Researcher: Which surface does this nanobody cover on its target, an antitoxin Xre/MbcA/ParS toxin-binding domain-containing protein from Stenotrophomonas?

The target is: MTNLEELRGPAFRAFVGLARAWKLTDSEQLLLLGCPSGADFSHWKEGDLATLGVDAITRISLLLGIYSALHAIFTDPDQADTWLRRTHANGELAGGRALDLMVCNGLPGVRQVHGQLRCLVI

The starting nanobody is: QVQLVESGGGLVQPGGSLRLSCAASRSVSSLLYVGWYRQAPGKERESVASHLILLPPKYADSVKGRFTISRDNAKNTVYLQMNSLKPEDTAVYYCTTLEDLGTPESWGQGTQVTVSS

Structure prediction before any mutation:
Amino acid sequence: MTNLEELRGPAFRAFVGLARAWKLTDSEQLLLLGCPSGADFSHWKEGDLATLGVDAITRISLLLGIYSALHAIFTDPDQADTWLRRTHANGELAGGRALDLMVCNGLPGVRQVHGQLRCLVI
Amino acid sequence: QVQLVESGGGLVQPGGSLRLSCAASRSVSSLLYVGWYRQAPGKERESVASHLILLPPKYADSVKGRFTISRDNAKNTVYLQMNSLKPEDTAVYYCTTLEDLGTPESWGQGTQVTVSS
């Protein structure tokens, strides 16, 4: 069974990969991680993950679920990686971008996007 | 570059079990993705089981309930436990991994599993 200490490294490295794939700004990264302090985020980027807690890891898990679902739906990686920034006319996104829902509505927004994509992978 | 070495293949009777091992040159706890693929004669390589860190393992429909992927951090090894083996499971099995999202997968050289009817 993997403990929290063993998960911190891979979890944050996965998030760095997501940030690169989705071209997230620093502001978007902080919002998606649950608004950690600037000092904490700086330490994490330098490899000091002591304050990377369960809330951030839970968020990263959901974001990885979104990433995985997108790459199951789209065989073209560019289509998968750009989906969050596309405007959607229909559905719960109501003409907005999924990324905006995720960054503006916090964890509930992330869960909403996660749920929608999970239904499409069934 | 992560080096992967598979072992544990062999000849087994239908209904039998095997555990495949994949030794990694880096800590398995640091690998974002680990997976098992197989290629039967005359067929394309197919995903059998995979585990992206933080998420539940995924399995091909043909092996659900029979195969289990796991990581053993103490032994630095990824396993594929294969139970209730069928002749259709005969293939070369490959271990694969990613250190980072979007980078090319590292692959082992494969281990032969033969289930004779």
């Amino acid at each position: 069974m993997t403990n929290l200490e063993e998960l911190r490294g891979p979890a944050f490295r996965a998030f760095v990969g997501l940030a690169r794939a989705w071209k997230l700004t620093d502001s978007e990264q902080l919002l998606l991680l649950g608004c950690p302090s600037g000092a904490d985020f700086s330490h994490w980027k330098e490899g000091d993950l002591a304050t990377l807690g369960v809330d951030a890891i839970t968020r990263i898990s959901l974001l990885l679920g979104i990433y995985s679902a997108l790459h199951a739906i789209f065989t073209d990686p560019d289509q998968a990686d750009t989906w969050l920034r596309r405007t959607h006319a229909n559905g719960e996104l109501a003409g907005g971008r999924a990324l905006d829902l995720m960054v503006c509505n916090g964890l509930p927004g992330v869960r909403q996007v996660h749920g929608q994509l999970r239904c499409l992978v069934i | 570059q992560v080096q992967l070495v598979e072992s544990g293949g062999g000849l087994v009777q239908p209904g039998g079990s095997l555990r495949l091992s994949c030794a990694a040159s880096r800590s398995v706890s640091s690998l974002l993705y680990v997976g098992w693929y197989r290629q039967a004669p005359g067929k394309e390589r197919e995903s059998v089981a995979s585990h992206l860190i933080l998420l539940p393992p995924k399995y091909a429909d043909s092996v659900k309930g029979r195969f289990t992927i796991s990581r053993d951090n103490a032994k630095n090894t990824v396993y594929l436990q294969m139970n209730s083996l069928k002749p259709e499971d005969t293939a070369v099995y490959y271990c694969t991994t990613l250190e980072d999202l979007g980078t090319p997968e590292s692959w082992g050289q494969g281990t032969q599993v033969t289930v004779s009817s």

Modeller: It covers a helical face of small and hydrophobic residues, including P10, A14, L18, L64 and Y67, with R13 alongside. Numbering is sequential along each chain, not by an antibody scheme. Every structure and binding effect here, however believable, is computed rather than measured.

Researcher: In the binder's CDR3, D100 forms a salt bridge with target R13, L101 lies against G17, L18 and Y67, and G102 grazes Y67. What do D100Q, L101E and G102V together do to the interaction?

Modeller: They are predicted to loosen it greatly, leaving no reliable pose. Losing the salt bridge, putting a charge on a hydrophobic patch and crowding the loop could each contribute.

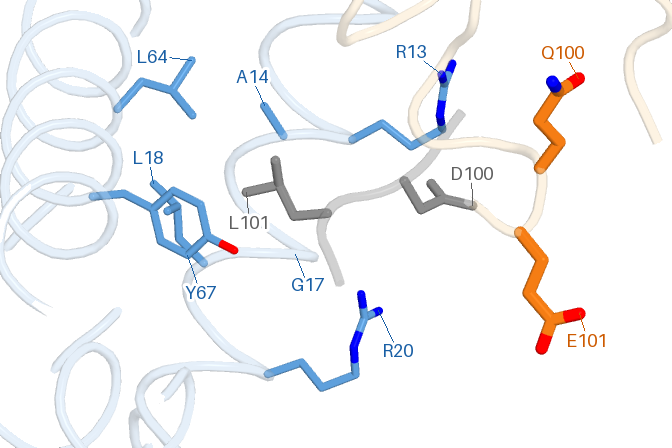
L101E and D100Q laid onto the parent's pose near R13, L18 and Y67, with old side chains gray, new ones orange and target residues blue. Only one of the repeated predictions is pictured each time, with dashes for its possible hydrogen bonds; some don't hold up in repeat predictions, and the text doesn't count them.

Researcher: In CDR1, the S30 backbone hydrogen-bonds to target R13, and L32 rests on P10, R13 and A14. Classify S30D and L32Q, combined with L101V in CDR3.

Modeller: Enhancing, in the prediction, so this becomes the parent. D30 keeps the backbone bond, and Q32 adds a hydrogen bond to the P10 backbone. V101 sits on A14, L18, L64 and Y67, while the G102 backbone now bonds to Y67. The added polar contacts may help, but no single mutation can take the credit.

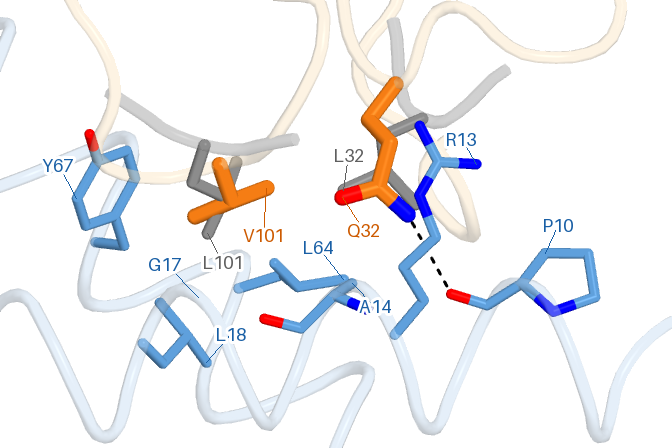
L101V and L32Q with target P10, R13, A14, L18, L64 and Y67.

Researcher: Does V101T, at that contact with A14, L18, L64 and Y67, weaken binding?

Modeller: Yes, predicted binding falls sharply, and no convincing pose emerges. Threonine has nearly valine's shape but replaces a methyl with a hydroxyl, which probably pays for shedding water against this nonpolar patch.

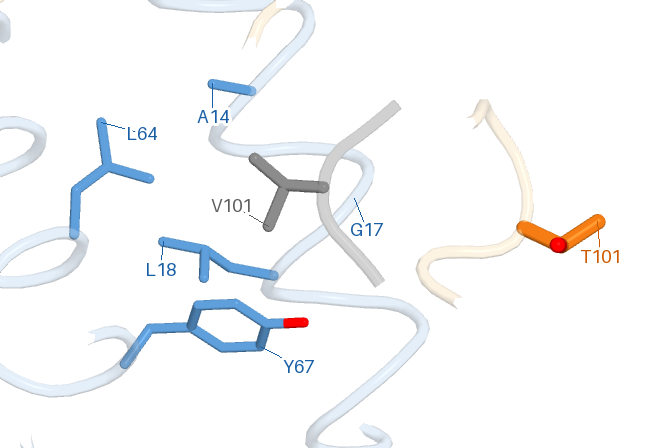
V101T laid onto the parent's pose beside A14, L18, L64 and Y67.

Researcher: How would you characterise V101D, on the same patch?

Modeller: The modelled bound state is severely destabilised, again without a dependable pose. Burying a carboxylate is generally costlier still than burying a hydroxyl, so the position appears to need a hydrocarbon side chain.

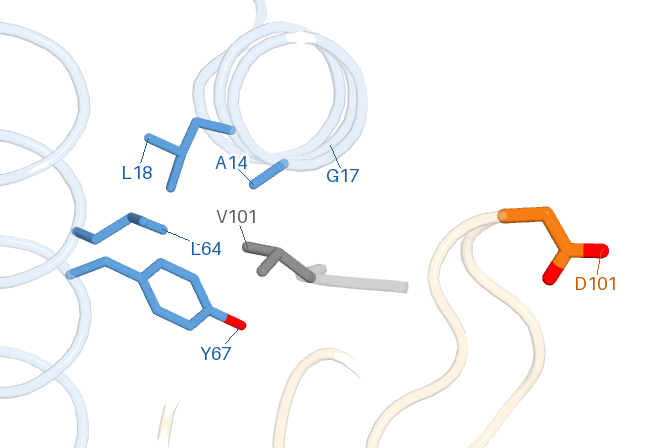
V101D laid onto the parent's pose among A14, G17, L18, L64 and Y67.

Researcher: Next door, G102 bonds to target Y67 through its backbone. Does G102I leave binding intact?

Modeller: No, it is expected to impair binding badly, and the binder cannot be placed with confidence. A branched side chain may crowd the target or prevent a backbone shape that glycine adopts easily.

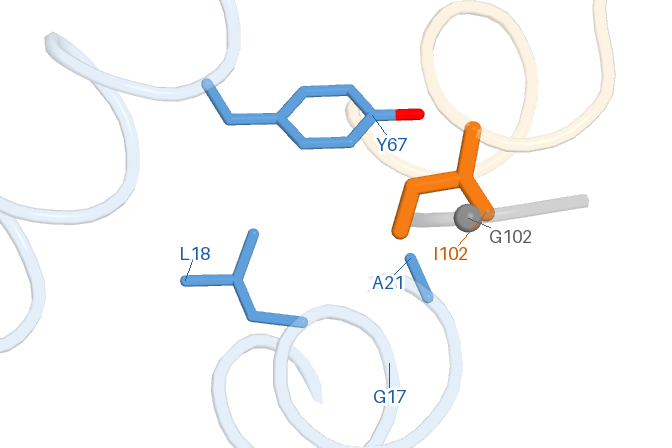
G102I near target G17, L18, A21 and Y67.

Researcher: T103, also in CDR3, has no lasting contact with the target. Would I regret ordering T103G?

Modeller: No, predicted binding improves, and this is the new parent. G103 makes no steady contact either, but binder R26 no longer sits close to target R13. Relief of that repulsion, or a freer loop, might explain the gain indirectly.

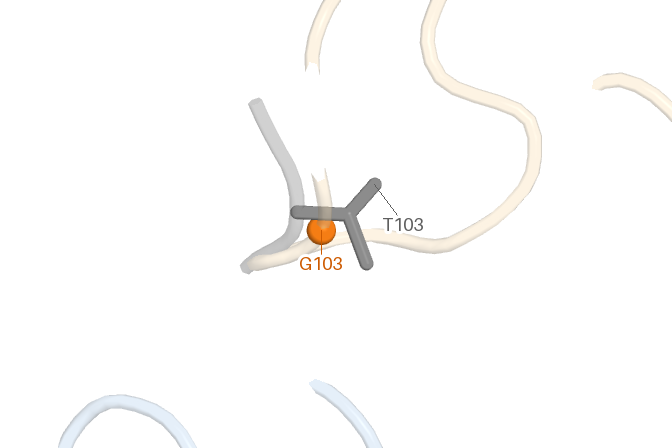
T103G, with no target residue near enough to be drawn.

Researcher: In CDR2, I53 leans on target P10. What does I53Y do to the interaction?

Modeller: It loosens it considerably in the model. The tyrosine reaches P10 and A11, but binder L54 loses A11 and I60, and L55 loses S61. The ring probably displaces its neighbours from their seats.

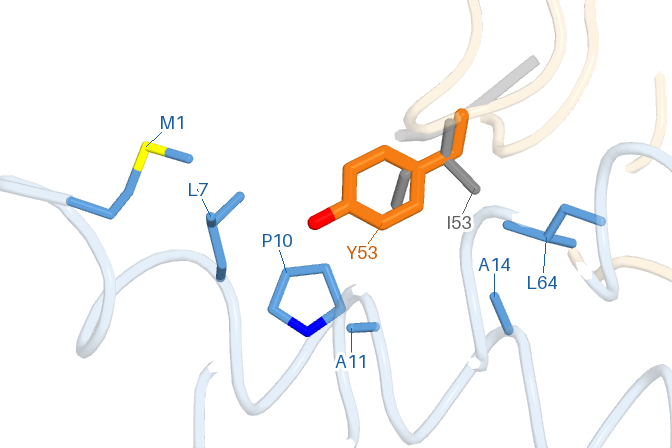
I53Y with target L7, P10, A11, A14 and L64.

Researcher: S29 has no steady contact, the D30 backbone bonds to target R13, and L55 lies on S61 and L64. Classify S29T, D30N and L55P together.

Modeller: Strongly detrimental, as computed. N30 keeps the backbone bond, but the pose shifts, P55 has no stable contact, and L54 trades A11, I60 and S61 for I57. Proline may distort CDR2, though its effect isn't separated from the other mutations.

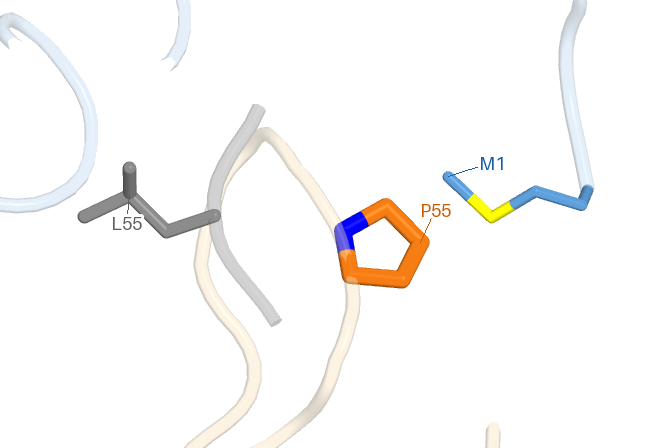
L55P, with the parent laid onto the new pose and target M1 drawn.

Researcher: Does D30Y alone, at that backbone bond to R13, weaken binding?

Modeller: Yes, it is predicted to. The binder adopts a different pose, with Y30 against target V121 and I122. The aromatic ring may favor that other hydrophobic spot, and the lost negative charge may have suited the surroundings of R13.

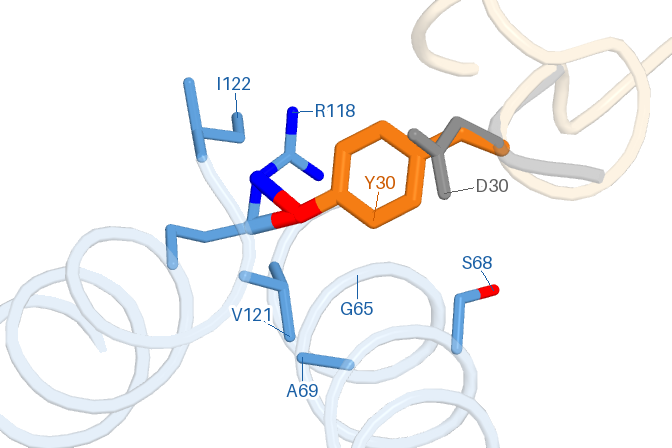
D30Y, with the parent laid onto the new pose near R118, V121 and I122.

Researcher: I53 still rests on target P10, while L98 in CDR3 makes no regular contact. How would you characterise I53V with L98N?

Modeller: The predicted bound state is stabilised, and both mutations carry forward. V53 only brushes P10, A14 and L64, N98 has no steady contact, and V101 adds G17. A smaller residue at 53 might let the loops settle, but the contacts explain little, and either mutation could be responsible.

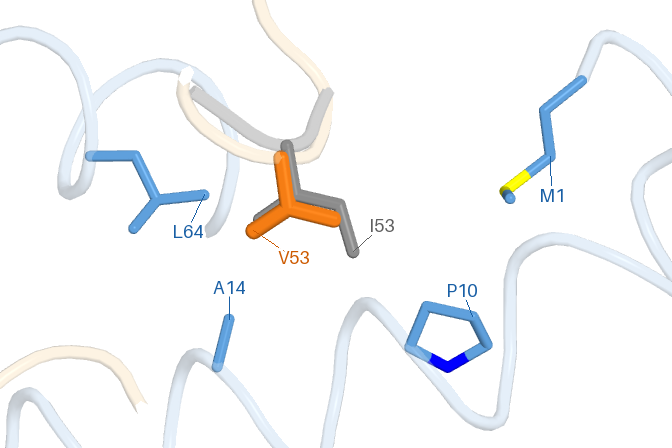
I53V near target P10, A14 and L64.

Researcher: L54 in CDR2 nestles against target A11, I60 and L64. Does L54F leave binding intact?

Modeller: No, modelled binding is impaired. F54 keeps A11 and L64 and reaches L7 and P10, but gives up I60, while L55 swaps S61 for G65. The flat ring seems to fit between these helices less well than leucine.

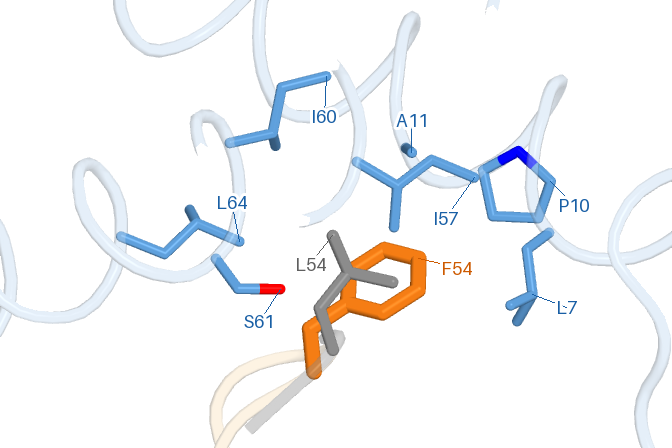
L54F among target L7, P10, A11, I60 and L64.

Researcher: D100 still forms the salt bridge with target R13. Would I regret ordering D100N?

Modeller: Probably, since predicted binding gets much worse. The pose shifts, N100 merely grazes S61, and binder K58 loses its hydrogen bond to S68. Asparagine is about the size of aspartate, so the charge is likely what anchors this loop.

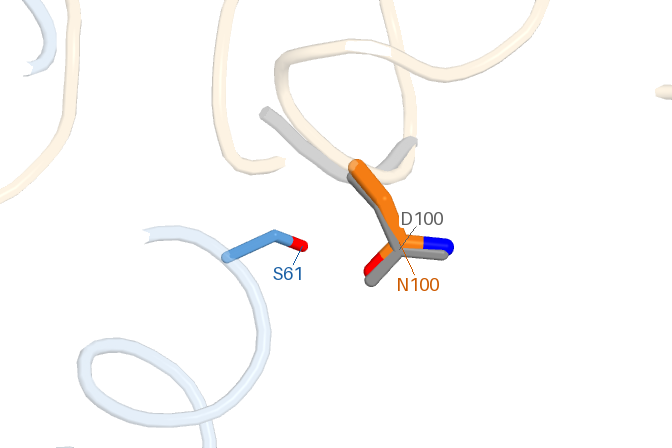
D100N, with the parent laid onto the new pose beside target S61.

Researcher: Back at G102 and its backbone bond to Y67, what does G102M do to the interaction?

Modeller: It is expected to loosen it drastically, with no credible pose. Flexible methionine fares like branched isoleucine, which suggests the position needs glycine's small size or backbone freedom.

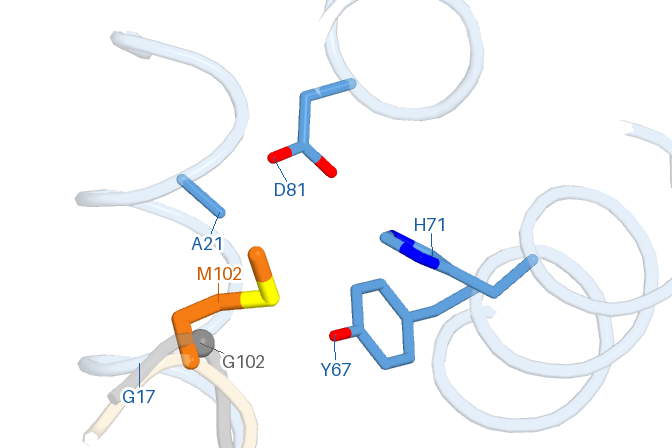
G102M near target G17, A21, Y67 and H71.

Researcher: L54 contacts A11, I60 and L64, the E99 backbone bonds to R13, and V101 covers the patch around L18. Classify L54I, E99L and V101H together.

Modeller: Heavily detrimental in the prediction, with no trustworthy pose. A bulky, polar histidine at 101 would fit the earlier losses there, but the other two mutations may contribute.

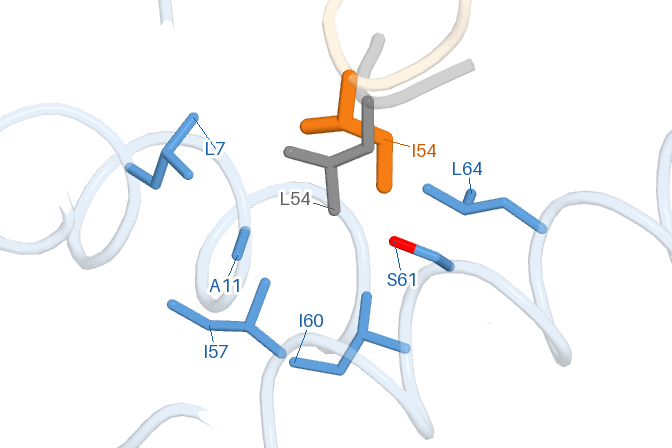
L54I laid onto the parent's pose near A11, I60, S61 and L64.

Researcher: Do L54V, L55M and E99Q weaken binding? They replace both CDR2 leucines touching target L64, and the residue whose backbone bonds to R13.

Modeller: Yes, substantially, according to the model. In a different pose, V54 takes the patch V101 held, M55 lies on R13 and A14, and Q99 has no lasting contact. That patch seems to attract small hydrophobic residues, but which mutation drives the rearrangement is unclear.

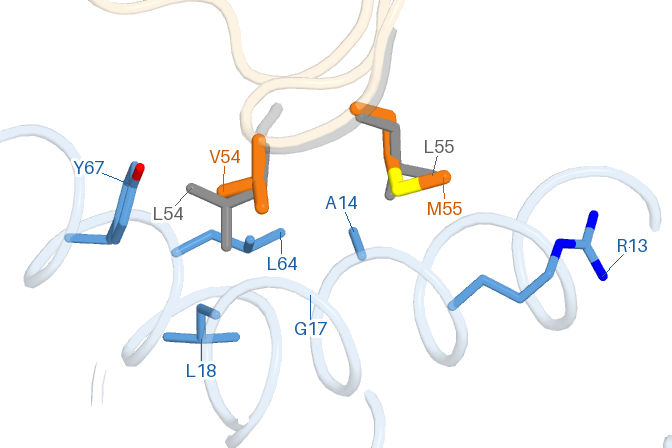
L54V and L55M, with the parent laid onto the new pose near R13, A14, L18, L64 and Y67.

Researcher: Q32 bonds to the target's P10 backbone and rests on R13 and A14. How would you characterise Q32L, which restores the starting residue?

Modeller: The computed bound state is markedly destabilised. L32 touches only A14, and V101 loses L64, although L54 gains L7. Leucine cannot make that hydrogen bond, so glutamine's amide probably helps position the binder in this parent.

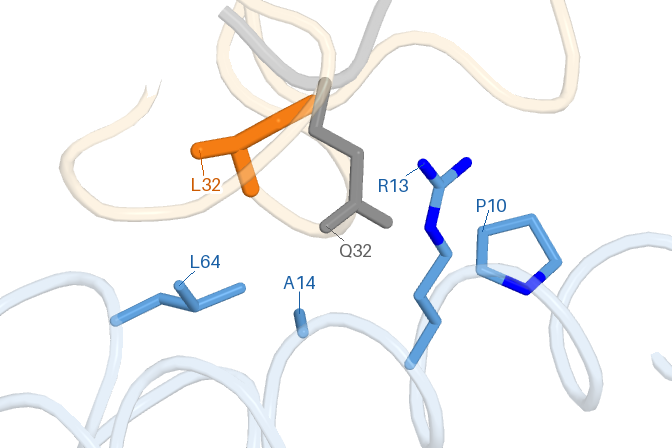
Q32L beside target P10, R13, A14 and L64.

Researcher: Which design is best overall?

Modeller: The one carrying S30D, L32Q, I53V, L98N, L101V and T103G. It is predicted to bind far better than the start, with a confidently modelled interface.

Its sequence is: QVQLVESGGGLVQPGGSLRLSCAASRSVSDLQYVGWYRQAPGKERESVASHLVLLPPKYADSVKGRFTISRDNAKNTVYLQMNSLKPEDTAVYYCTTNEDVGGPESWGQGTQVTVSS

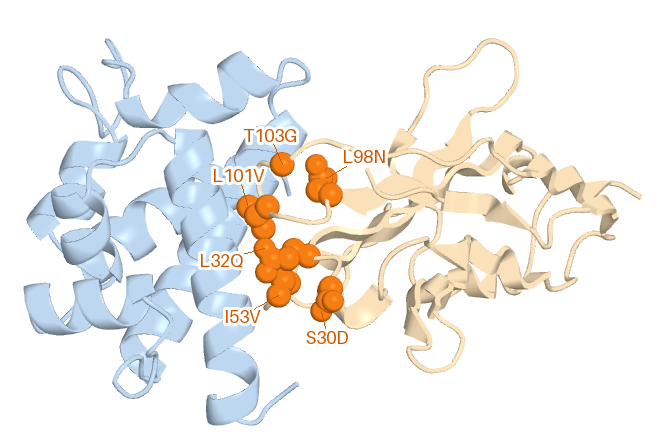
The final complex, with the target pale blue, the binder pale orange and side chains that differ from the start as orange spheres.

Researcher: What does this target want from a binder?

Modeller: The predictions favor aliphatic side chains on its hydrophobic face: V101 on A14, G17, L18, L64 and Y67, with L54 and L55 around L64, which L52 also touches. Around that core they favor a negative charge at 100 for target R13, glutamine at 32 for the P10 backbone, and glycine at 102 beside Y67. The backbones of D30 and E99 also hold R13, and K58 bonds to S68. Away from the target, glycine is preferred to threonine at 103. The predictions disfavor polar or charged residues at 101, bulk at 102, loss of the charge at 100, and the aromatic rings tried at 30, 53 and 54.